Client: The target is ureidoglycolate lyase from Pseudomonadota.

Target sequence: MKSPASALPALAIEPLSQAAFARFGDVIEAAAASATVAINDATAVRYPALATVDCQAEGGTAMISRCRAAARVLPFDIRLLERHPLGSQAFIPLRPLAYLVVVAKDPGSPPRAFLATAGQGVNFHRGTWHHPLLALEPASEFLIIDRVGPGDNCETVALDQCYQIARLDVASVRRSRRQ

Starting minibinder sequence: YSELVKEFLEDLKDEVMEFVEEEVEDIVKNPELAYEYMNIMMVAFLQELRDALQELGVSQEEVMELDDEFRELFEEFARELKEHVEELRRRARQ

Predicted structure:
């Protein structure tokens, strides 16, 4: 029998990209736009249609909030997931922040952990299973766009199989760069 | 403990600037590569800084206060990096 404090299975950290994230939601970044639009006499460029706010179920409306989060420490245990069955939820960093986006097909499937960087935001589609916000930098600030309205818009489940996101260390990052 | 924070920031800056110097061609084409590397390295350096502070017996509350100091210094570095990347791109257009 192994030690009673058996290690949790590790989740690999993946770079966040629209292609990898597509089944869960949208990545909010200029590179995710399929087209650009010159506006205001060609003094600005719009990157349209990065995400759609889904909020109207059961009489909901869109709400904009700000969030300031404390940095979490790695390694970090993933022990629960939540979802919002009545609307989407977008997190848009107010500066280029590193943070983790943890999502799963369903609570019985292994989650995936994405590292958002360089100002990338995310929009969870309605009903997407995800872990609550995991900031990695001190005083991380986000704009949140989600639904307010009647009905139960938060479902939380404890995972039967828990997972751990391992430390990022300088040596590992350097080795990855040299490959 | 302020000196330790500055040491870790200097090490972070050196690492990121070395990456930028080695990857100039790719960064000119895709500036986000510099910012991605900076963000990943910052997370790694913060973990090492926290470890070093805890080995010195610094309380968790004091570590959180130093995290705020690091954040301010990091934002200044992020602005410096952005300016540097923009200069590299400007020179490439000439």
């Amino acid at each position: 029998m192994k030690s009673p404090a058996s290690a949790l299975p590790a989740l690999a950290i993946e770079p966040l990209s629209q292609a990898a994230f597509a089944r869960f939601g949208d990545v909010i970044e200029a590179a995710a736009a399929s087209a650009t639009v010159a506006i205001n006499d060609a003094t600005a460029v719009r990157y349209p249609a990065l995400a759609t706010v889904d909020c109207q179920a059961e009489g909901g409306t869109a709400m904009i909030s700000r969030c300031r989060a404390a940095a979490r420490v790695l390694p970090f245990d993933i022990r629960l997931l939540e979802r919002h069955p009545l609307g989407s939820q977008a997190f848009i960093p107010l500066r280029p922040l590193a943070y983790l986006v943890v999502v799963a097909k369903d609570p019985g499937s292994p989650p995936r952990a994405f590292l958002a960087t360089a100002g990338q935001g995310v929009n969870f589609h309605r009903g997407t299973w995800h872990h609550p916000l995991l900031a990695l930098e001190p005083a991380s600030e986000f704009l949140i766009i989600d639904r307010v309205g009647p009905g139960d818009n938060c479902e939380t489940v404890a995972l039967d199989q828990c997972y751990q996101i391992a430390r990022l260390d300088v040596a590992s990052v350097r080795r990855s760069r040299r490959q | 403990y302020s000196e330790l924070v500055k040491e870790f920031l200097e090490d972070l800056k050196d690492e990121v600037m070395e990456f930028v110097e080695e990857e100039v061609e790719d960064i000119v084409k895709n500036p986000e590569l510099a910012y991605e590397y900076m963000n990943i390295m910052m997370v790694a350096f913060l973990q090492e800084l926290r470890d070093a502070l805890q080995e010195l017996g610094v309380s968790q509350e004091e570590v959180m206060e130093l995290d705020d100091e690091f954040r301010e210094l990091f934002e200044e570095f992020a602005r410096e990096l952005k300016e540097h990347v923009e200069e590299l791109r400007r020179r490439a257009r000439q």

Consultant: All structures and binding outcomes here are computational estimates, and none has been measured.

Client: Would a variant with binder substitutions Ala44 to Gln and Gln47 to Arg bind better or worse than the starting sequence?

Consultant: Far worse, by prediction, so the start remains the parent sequence. On binder helix 2, Ala44 sits against target Asp169 and Val170, while Gln47 touches target Arg167 and hydrogen bonds to the Leu168 backbone. The variant has no reliable modelled placement. Crowding at 44 or repulsion from Arg167 is plausible, but the two substitutions cannot be judged separately.

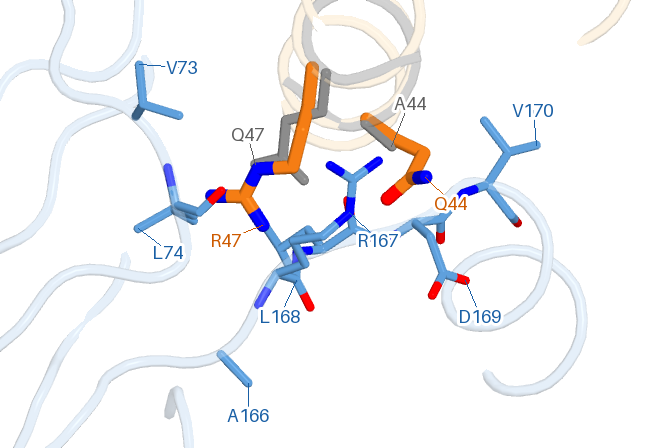
Binder Ala44 to Gln and Gln47 to Arg, overlaid on the parent pose near target Arg167 through Val170, with old side chains gray, new ones orange and target residues blue. These views use one predicted model apiece and draw its polar contacts as dashes; the text follows the consensus of the predictions, so the two can differ.

Client: If Tyr35 to Ser and Val43 to Tyr were made together, would the binder lose grip?

Consultant: No, its predicted grip stays about the same, and neither is kept. Ser35 gives up a marginal contact with target Ala118. Tyr43 retains valine's contacts with target Leu136 and Leu168 and adds Ala98 and Leu115. However, the binder shifts, gaining some contacts and losing others, including its Asn39 hydrogen bond to the target Ala118 backbone. These changes may cancel out.

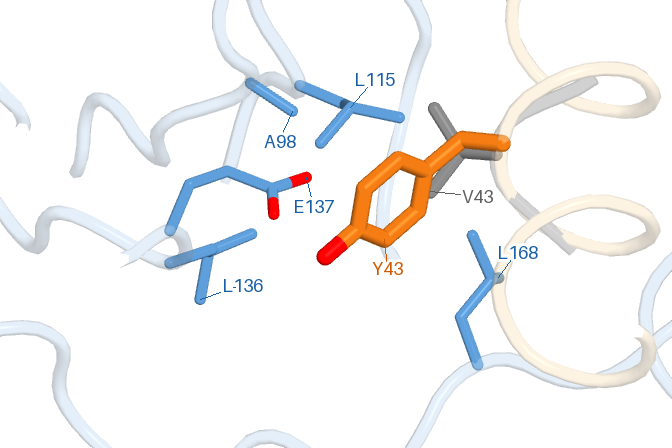
Binder Val43 to Tyr in the variant's pose, with target Ala98, Leu115, Leu136 and Leu168.

Client: Does Glu75 to Ile do anything to binding at all?

Consultant: Not really; it is predicted to be neutral and is not kept. Glu75, on binder helix 3, forms a salt bridge with target Arg95, whereas isoleucine finds no lasting partner. The bridge may be dispensable, or offset by a shift that lets binder Arg50 hydrogen bond to the target Leu136 backbone.

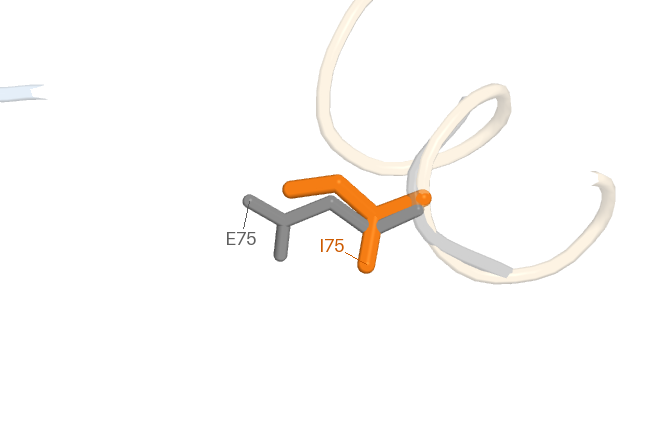
Binder Glu75 to Ile in the variant's pose, with no target residue near enough to show.

Client: Will Ala44 to Glu let the binder engage the target more strongly?

Consultant: No, far less strongly in the prediction, so alanine stays. Its methyl group fits against target Asp169 and Val170, while glutamate leaves the binder without a dependable pose. A longer, negative side chain probably crowds this spot and may repel Asp169.

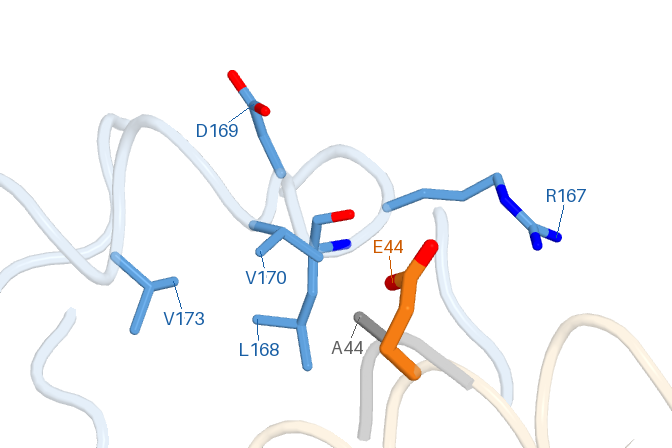
Binder Ala44 to Glu beside target Asp169 and Val170.

Client: Would Glu36 to Tyr with Met41 to Ile tighten or loosen the grip?

Consultant: The pair is expected to loosen it, leaving the parent sequence unchanged. On binder helix 2, Glu36 only grazes target Thr117, and Met41 rests on target Val170 and Val173. Branched isoleucine might fit those valines less well than flexible methionine, but the variant's placement is uncertain and either substitution could be responsible.

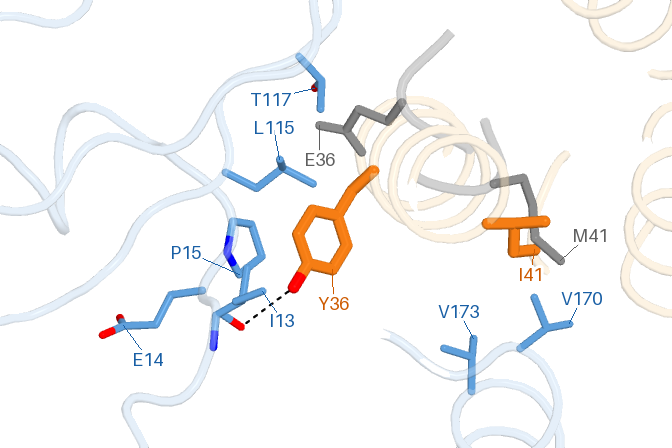
Binder Glu36 to Tyr and Met41 to Ile, with target Pro15, Thr117, Val170 and Val173.

Client: Would the Glu36 to Trp variant bind better or worse than the parent sequence?

Consultant: Neither; predicted binding is about the same, and it is set aside. The large ring reaches target Ile13, Glu14, Pro15 and Leu115, well beyond glutamate's light touch on Thr117. Yet the binder moves, parting its Leu46 from target Pro138 and its Gln47 from target Arg167, which may offset the gain.

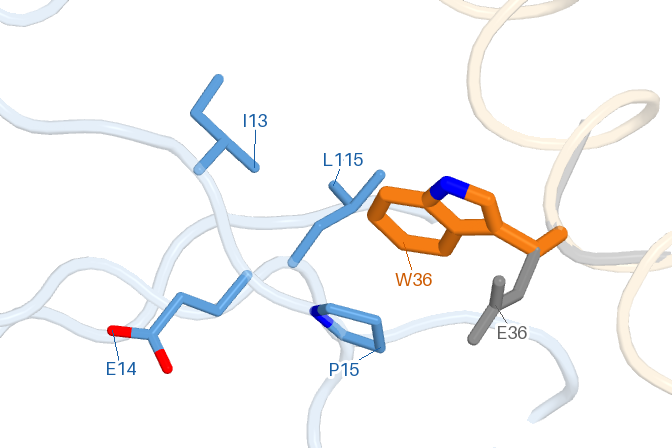
Binder Glu36 to Trp in the variant's pose, with target Ile13, Glu14, Pro15 and Leu115.

Client: If the Asn39 to Phe variant were made, would it lose grip?

Consultant: No, the modelled grip is much the same, and Asn39 stays. This helix 2 asparagine hydrogen bonds to target Glu137 and the Ala118 backbone. Phenylalanine loses those bonds but lies against target Thr117 and Ala118, so its packing may roughly replace them.

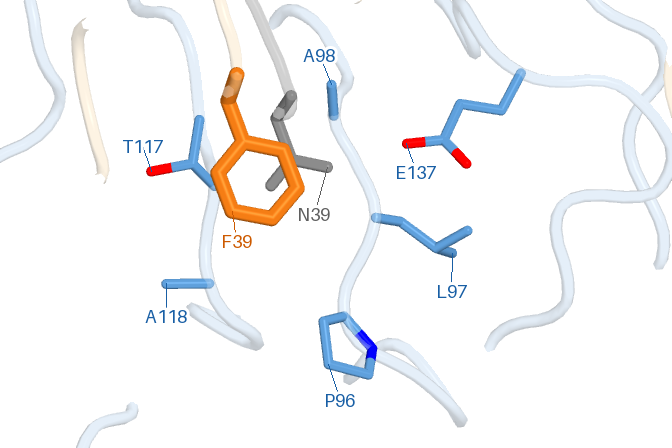
Binder Asn39 to Phe among target Ala98, Thr117, Ala118 and Glu137.

Client: Does Glu36 to Thr affect binding at all?

Consultant: Yes, it strengthens predicted binding, and this variant becomes the parent sequence. Where glutamate hardly meets target Thr117, threonine sits against it and forms a hydrogen bond. A short side chain bearing a hydroxyl seems well suited to that polar loop residue.

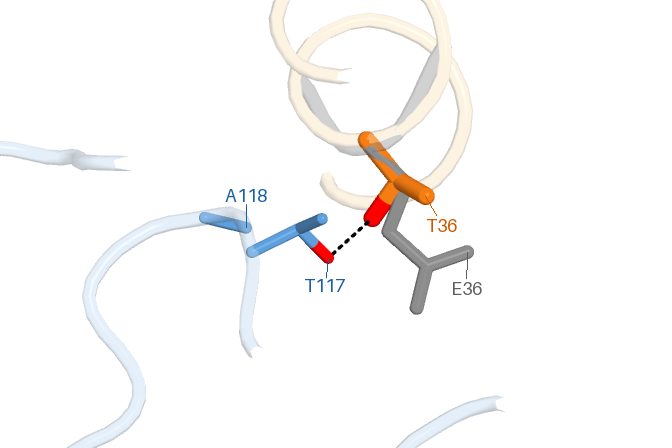
Binder Glu36 to Thr beside target Thr117 and Ala118.

Client: Will Ile40 to Arg let the binder engage more strongly?

Consultant: No, less strongly, according to the prediction, so it is dropped. Ile40, on binder helix 2, contacts target Leu115 and Val173. Arginine keeps only Val173, and the binder shifts, breaking the hydrogen bond from its Thr36 to target Thr117. A charged group is probably a poor match for this nonpolar patch.

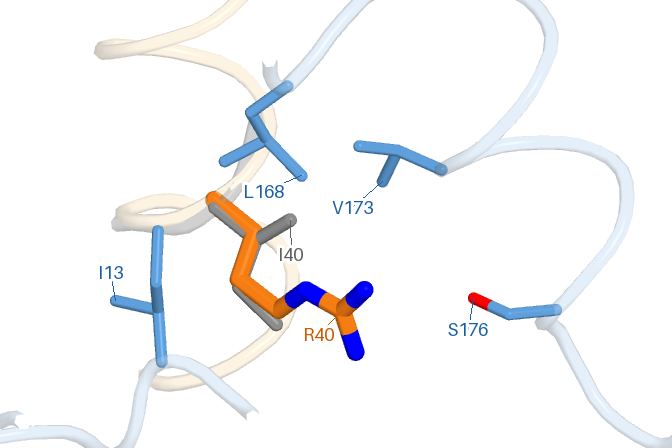
Binder Ile40 to Arg in the variant's pose, with target Ile13, Leu168 and Val173.

Client: Would Gln47 to Tyr tighten or loosen the grip?

Consultant: Loosen it, in the model, so Gln47 stays. Tyrosine trades glutamine's hold on target Arg167 and the Leu168 backbone for contacts with target Leu74 and Leu136 and a hydrogen bond to the Arg72 backbone. The binder also shifts, taking its Thr36 off target Thr117. The new interactions apparently do not repay those losses.

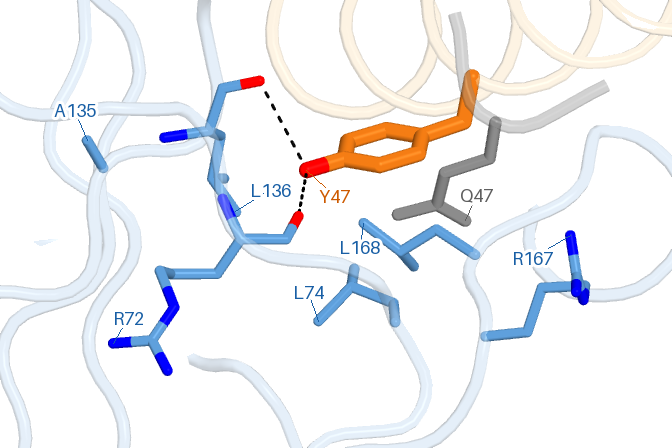
Binder Gln47 to Tyr among target Arg72, Leu74, Leu136, Arg167 and Leu168.

Client: Would the Glu48 to Leu variant bind better or worse than the parent sequence?

Consultant: It is predicted to bind far worse and is not kept. Glu48, on binder helix 2, leans on target Val170, while the leucine variant has no trustworthy pose. Leucine would seem a natural neighbor for valine, so the contacts do not explain this result.

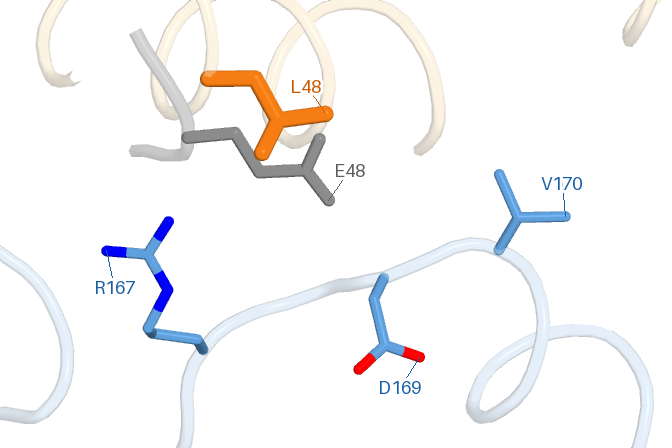
Binder Glu48 to Leu near target Arg167, Asp169 and Val170.

Client: If Ile40 to Phe and Met64 to Asp were combined, would the binder lose grip?

Consultant: No, its computed grip tightens, and both enter the parent sequence. Phe40 keeps isoleucine's contacts with target Leu115 and Val173 and extends to Ile13, Glu14, Pro15 and Leu168. On binder helix 3, Met64 only brushes target Ala70, whereas Asp64 meets target Pro138. The pose shifts, and binder Thr36 exchanges its hydrogen bond to target Thr117 for contact with Pro15. The ring's broad coverage could explain the gain, but this pair does not isolate it.

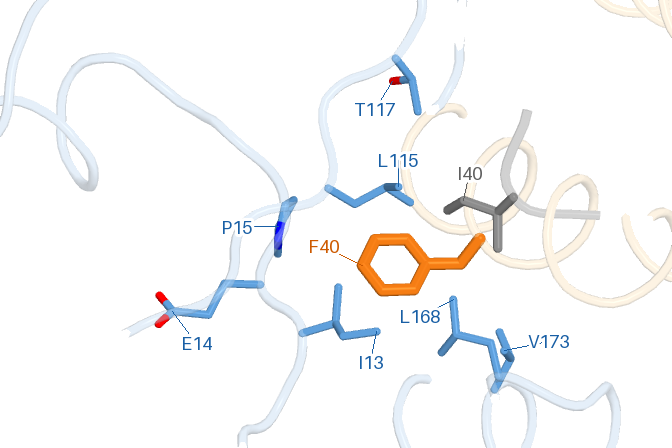
Binder Ile40 to Phe among target Ile13, Glu14, Pro15, Leu115, Leu168 and Val173.

Client: Does Phe40 to Met do anything to binding?

Consultant: Yes, it greatly weakens predicted binding, so Phe40 stays. Methionine still reaches target Leu115 and Val173 but loses Leu168 and the loop from Ile13 to Pro15. Binder Asp64 also leaves target Pro138. Being hydrophobic seems insufficient here without the breadth of the ring.

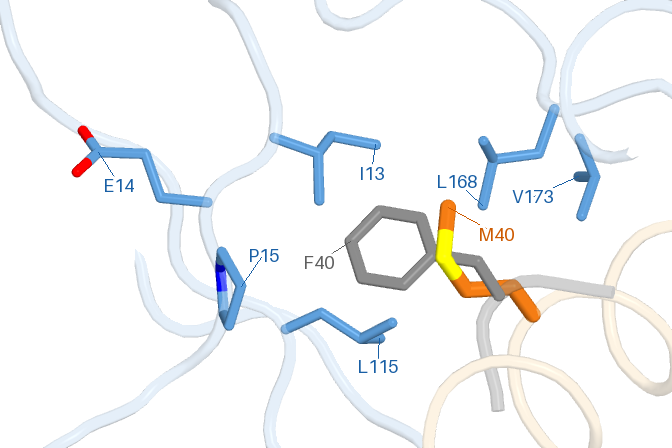
Binder Phe40 to Met with target Ile13, Pro15, Leu115, Leu168 and Val173.

Client: Will Glu22 to Pro with Met41 to Arg let the binder engage more strongly?

Consultant: No, it is expected to engage far less strongly, and neither is kept. On binder helix 1, Pro22 loses glutamate's salt bridge to target Arg178. Met41 touches target Val170, Val173 and Arg174, but Arg41 retains only Val170 in a shifted pose. Proline can disrupt a helix, and arginine brings charge to a largely nonpolar contact, so either could contribute.

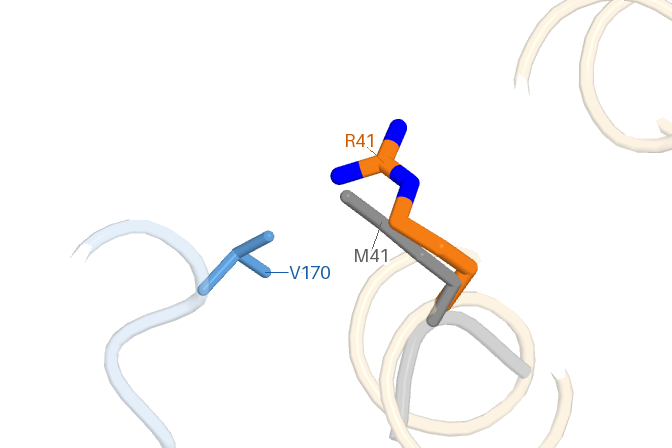
Binder Met41 to Arg in the variant's pose, beside target Val170.

Client: Would Asp67 to Leu tighten or loosen the grip?

Consultant: Tighten it considerably, by prediction, and Leu67 joins the parent sequence. Both side chains contact target Pro138 from binder helix 3, and binder Arg71 gains a contact with target Leu97. Leucine may suit the proline ring better, or the benefit may come from removing a negative charge near the loop carrying target Glu137.

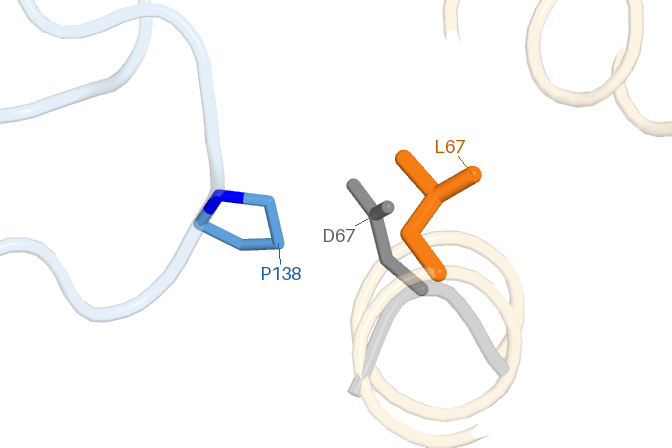
Binder Asp67 to Leu beside target Pro138.

Client: Would the Leu67 to Ser variant bind better or worse than this parent sequence?

Consultant: Neither; it is computed to bind about equally, and Leu67 stays. Serine also touches target Pro138. Since a small polar residue does as well as leucine, the earlier gain probably owes more to removing aspartate than to adding hydrophobic bulk.

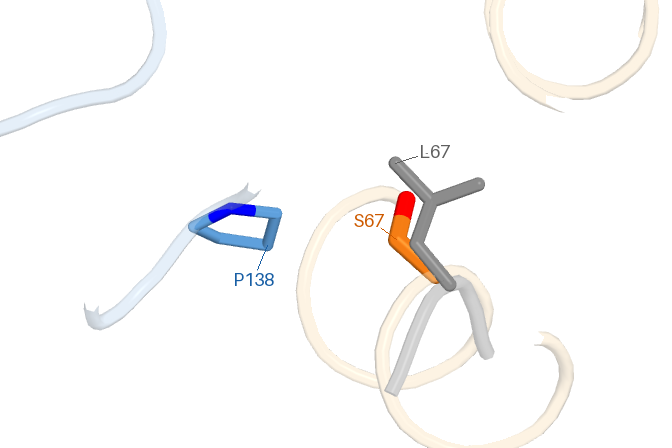
Binder Leu67 to Ser beside target Pro138.

Client: If the Phe40 to Leu variant were made, would it lose grip?

Consultant: Yes, its predicted grip loosens, so Phe40 is retained. Leucine holds target Leu168 and Val173 but misses Ile13, Glu14, Pro15 and Leu115. Like methionine, it covers only part of the surface that the ring spans, which supports a preference for a broad aromatic side chain.

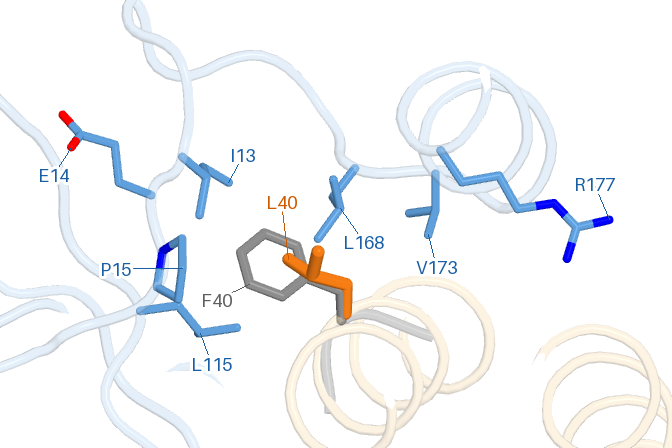
Binder Phe40 to Leu with target Ile13, Pro15, Leu115, Leu168 and Val173.

Client: Does Glu15 to Asn do anything to binding at all?

Consultant: Not really; the prediction is neutral, and the parent sequence stands. Glu15, on binder helix 1, forms a salt bridge with target Arg174, while asparagine only skims target Val170 and Arg174. The bridge seems to add little, as is common when water competes for charged groups.

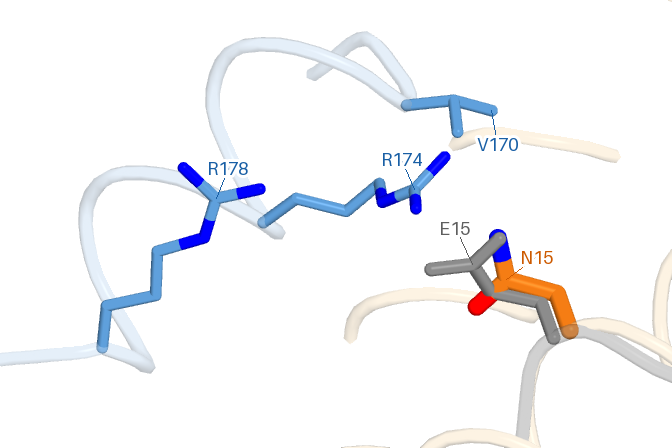
Binder Glu15 to Asn near target Val170, Arg174 and Arg178.

Client: Which sequence comes out best overall?

Consultant: The one carrying Glu36 to Thr, Ile40 to Phe, Met64 to Asp and Asp67 to Leu. It is predicted to bind far better than the start, with a confidently modelled interface.

Its sequence is: YSELVKEFLEDLKDEVMEFVEEEVEDIVKNPELAYTYMNFMMVAFLQELRDALQELGVSQEEVDELLDEFRELFEEFARELKEHVEELRRRARQ

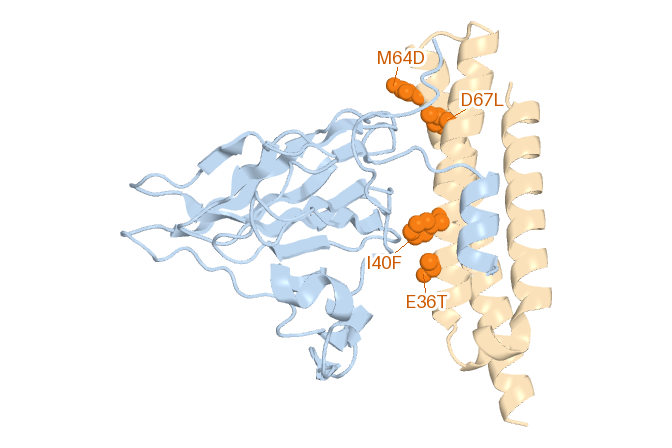
The whole final complex, with the target pale blue, the binder pale orange and side chains that differ from the start as orange spheres.

Client: What does this target want from a binder?

Consultant: The predictions favor an interface centered on binder helix 2. Position 40 does best with phenylalanine, spanning the target's Ile13 to Pro15 loop, Leu115, Leu168 and Val173. Around it, they favor a small alanine at 44, a glutamine at 47 that bonds to the target Leu168 backbone, threonine at 36 and glutamate over leucine at 48. Methionine at 41 looks worth keeping against target Val170 and Val173, although its replacements appear only in pairs. On helix 3, leucine or serine at 67 suits target Pro138, while the separate value of binder Asp64 is unknown.

They disfavor arginine, methionine or leucine at binder position 40, glutamate at 44, tyrosine at 47 and aspartate at 67. The salt bridges from binder Glu15 and Glu75 and the hydrogen bonds from Asn39 appear replaceable, and extra contacts from large rings at 36 or 43 bring no predicted gain when the binder shifts and gives up others.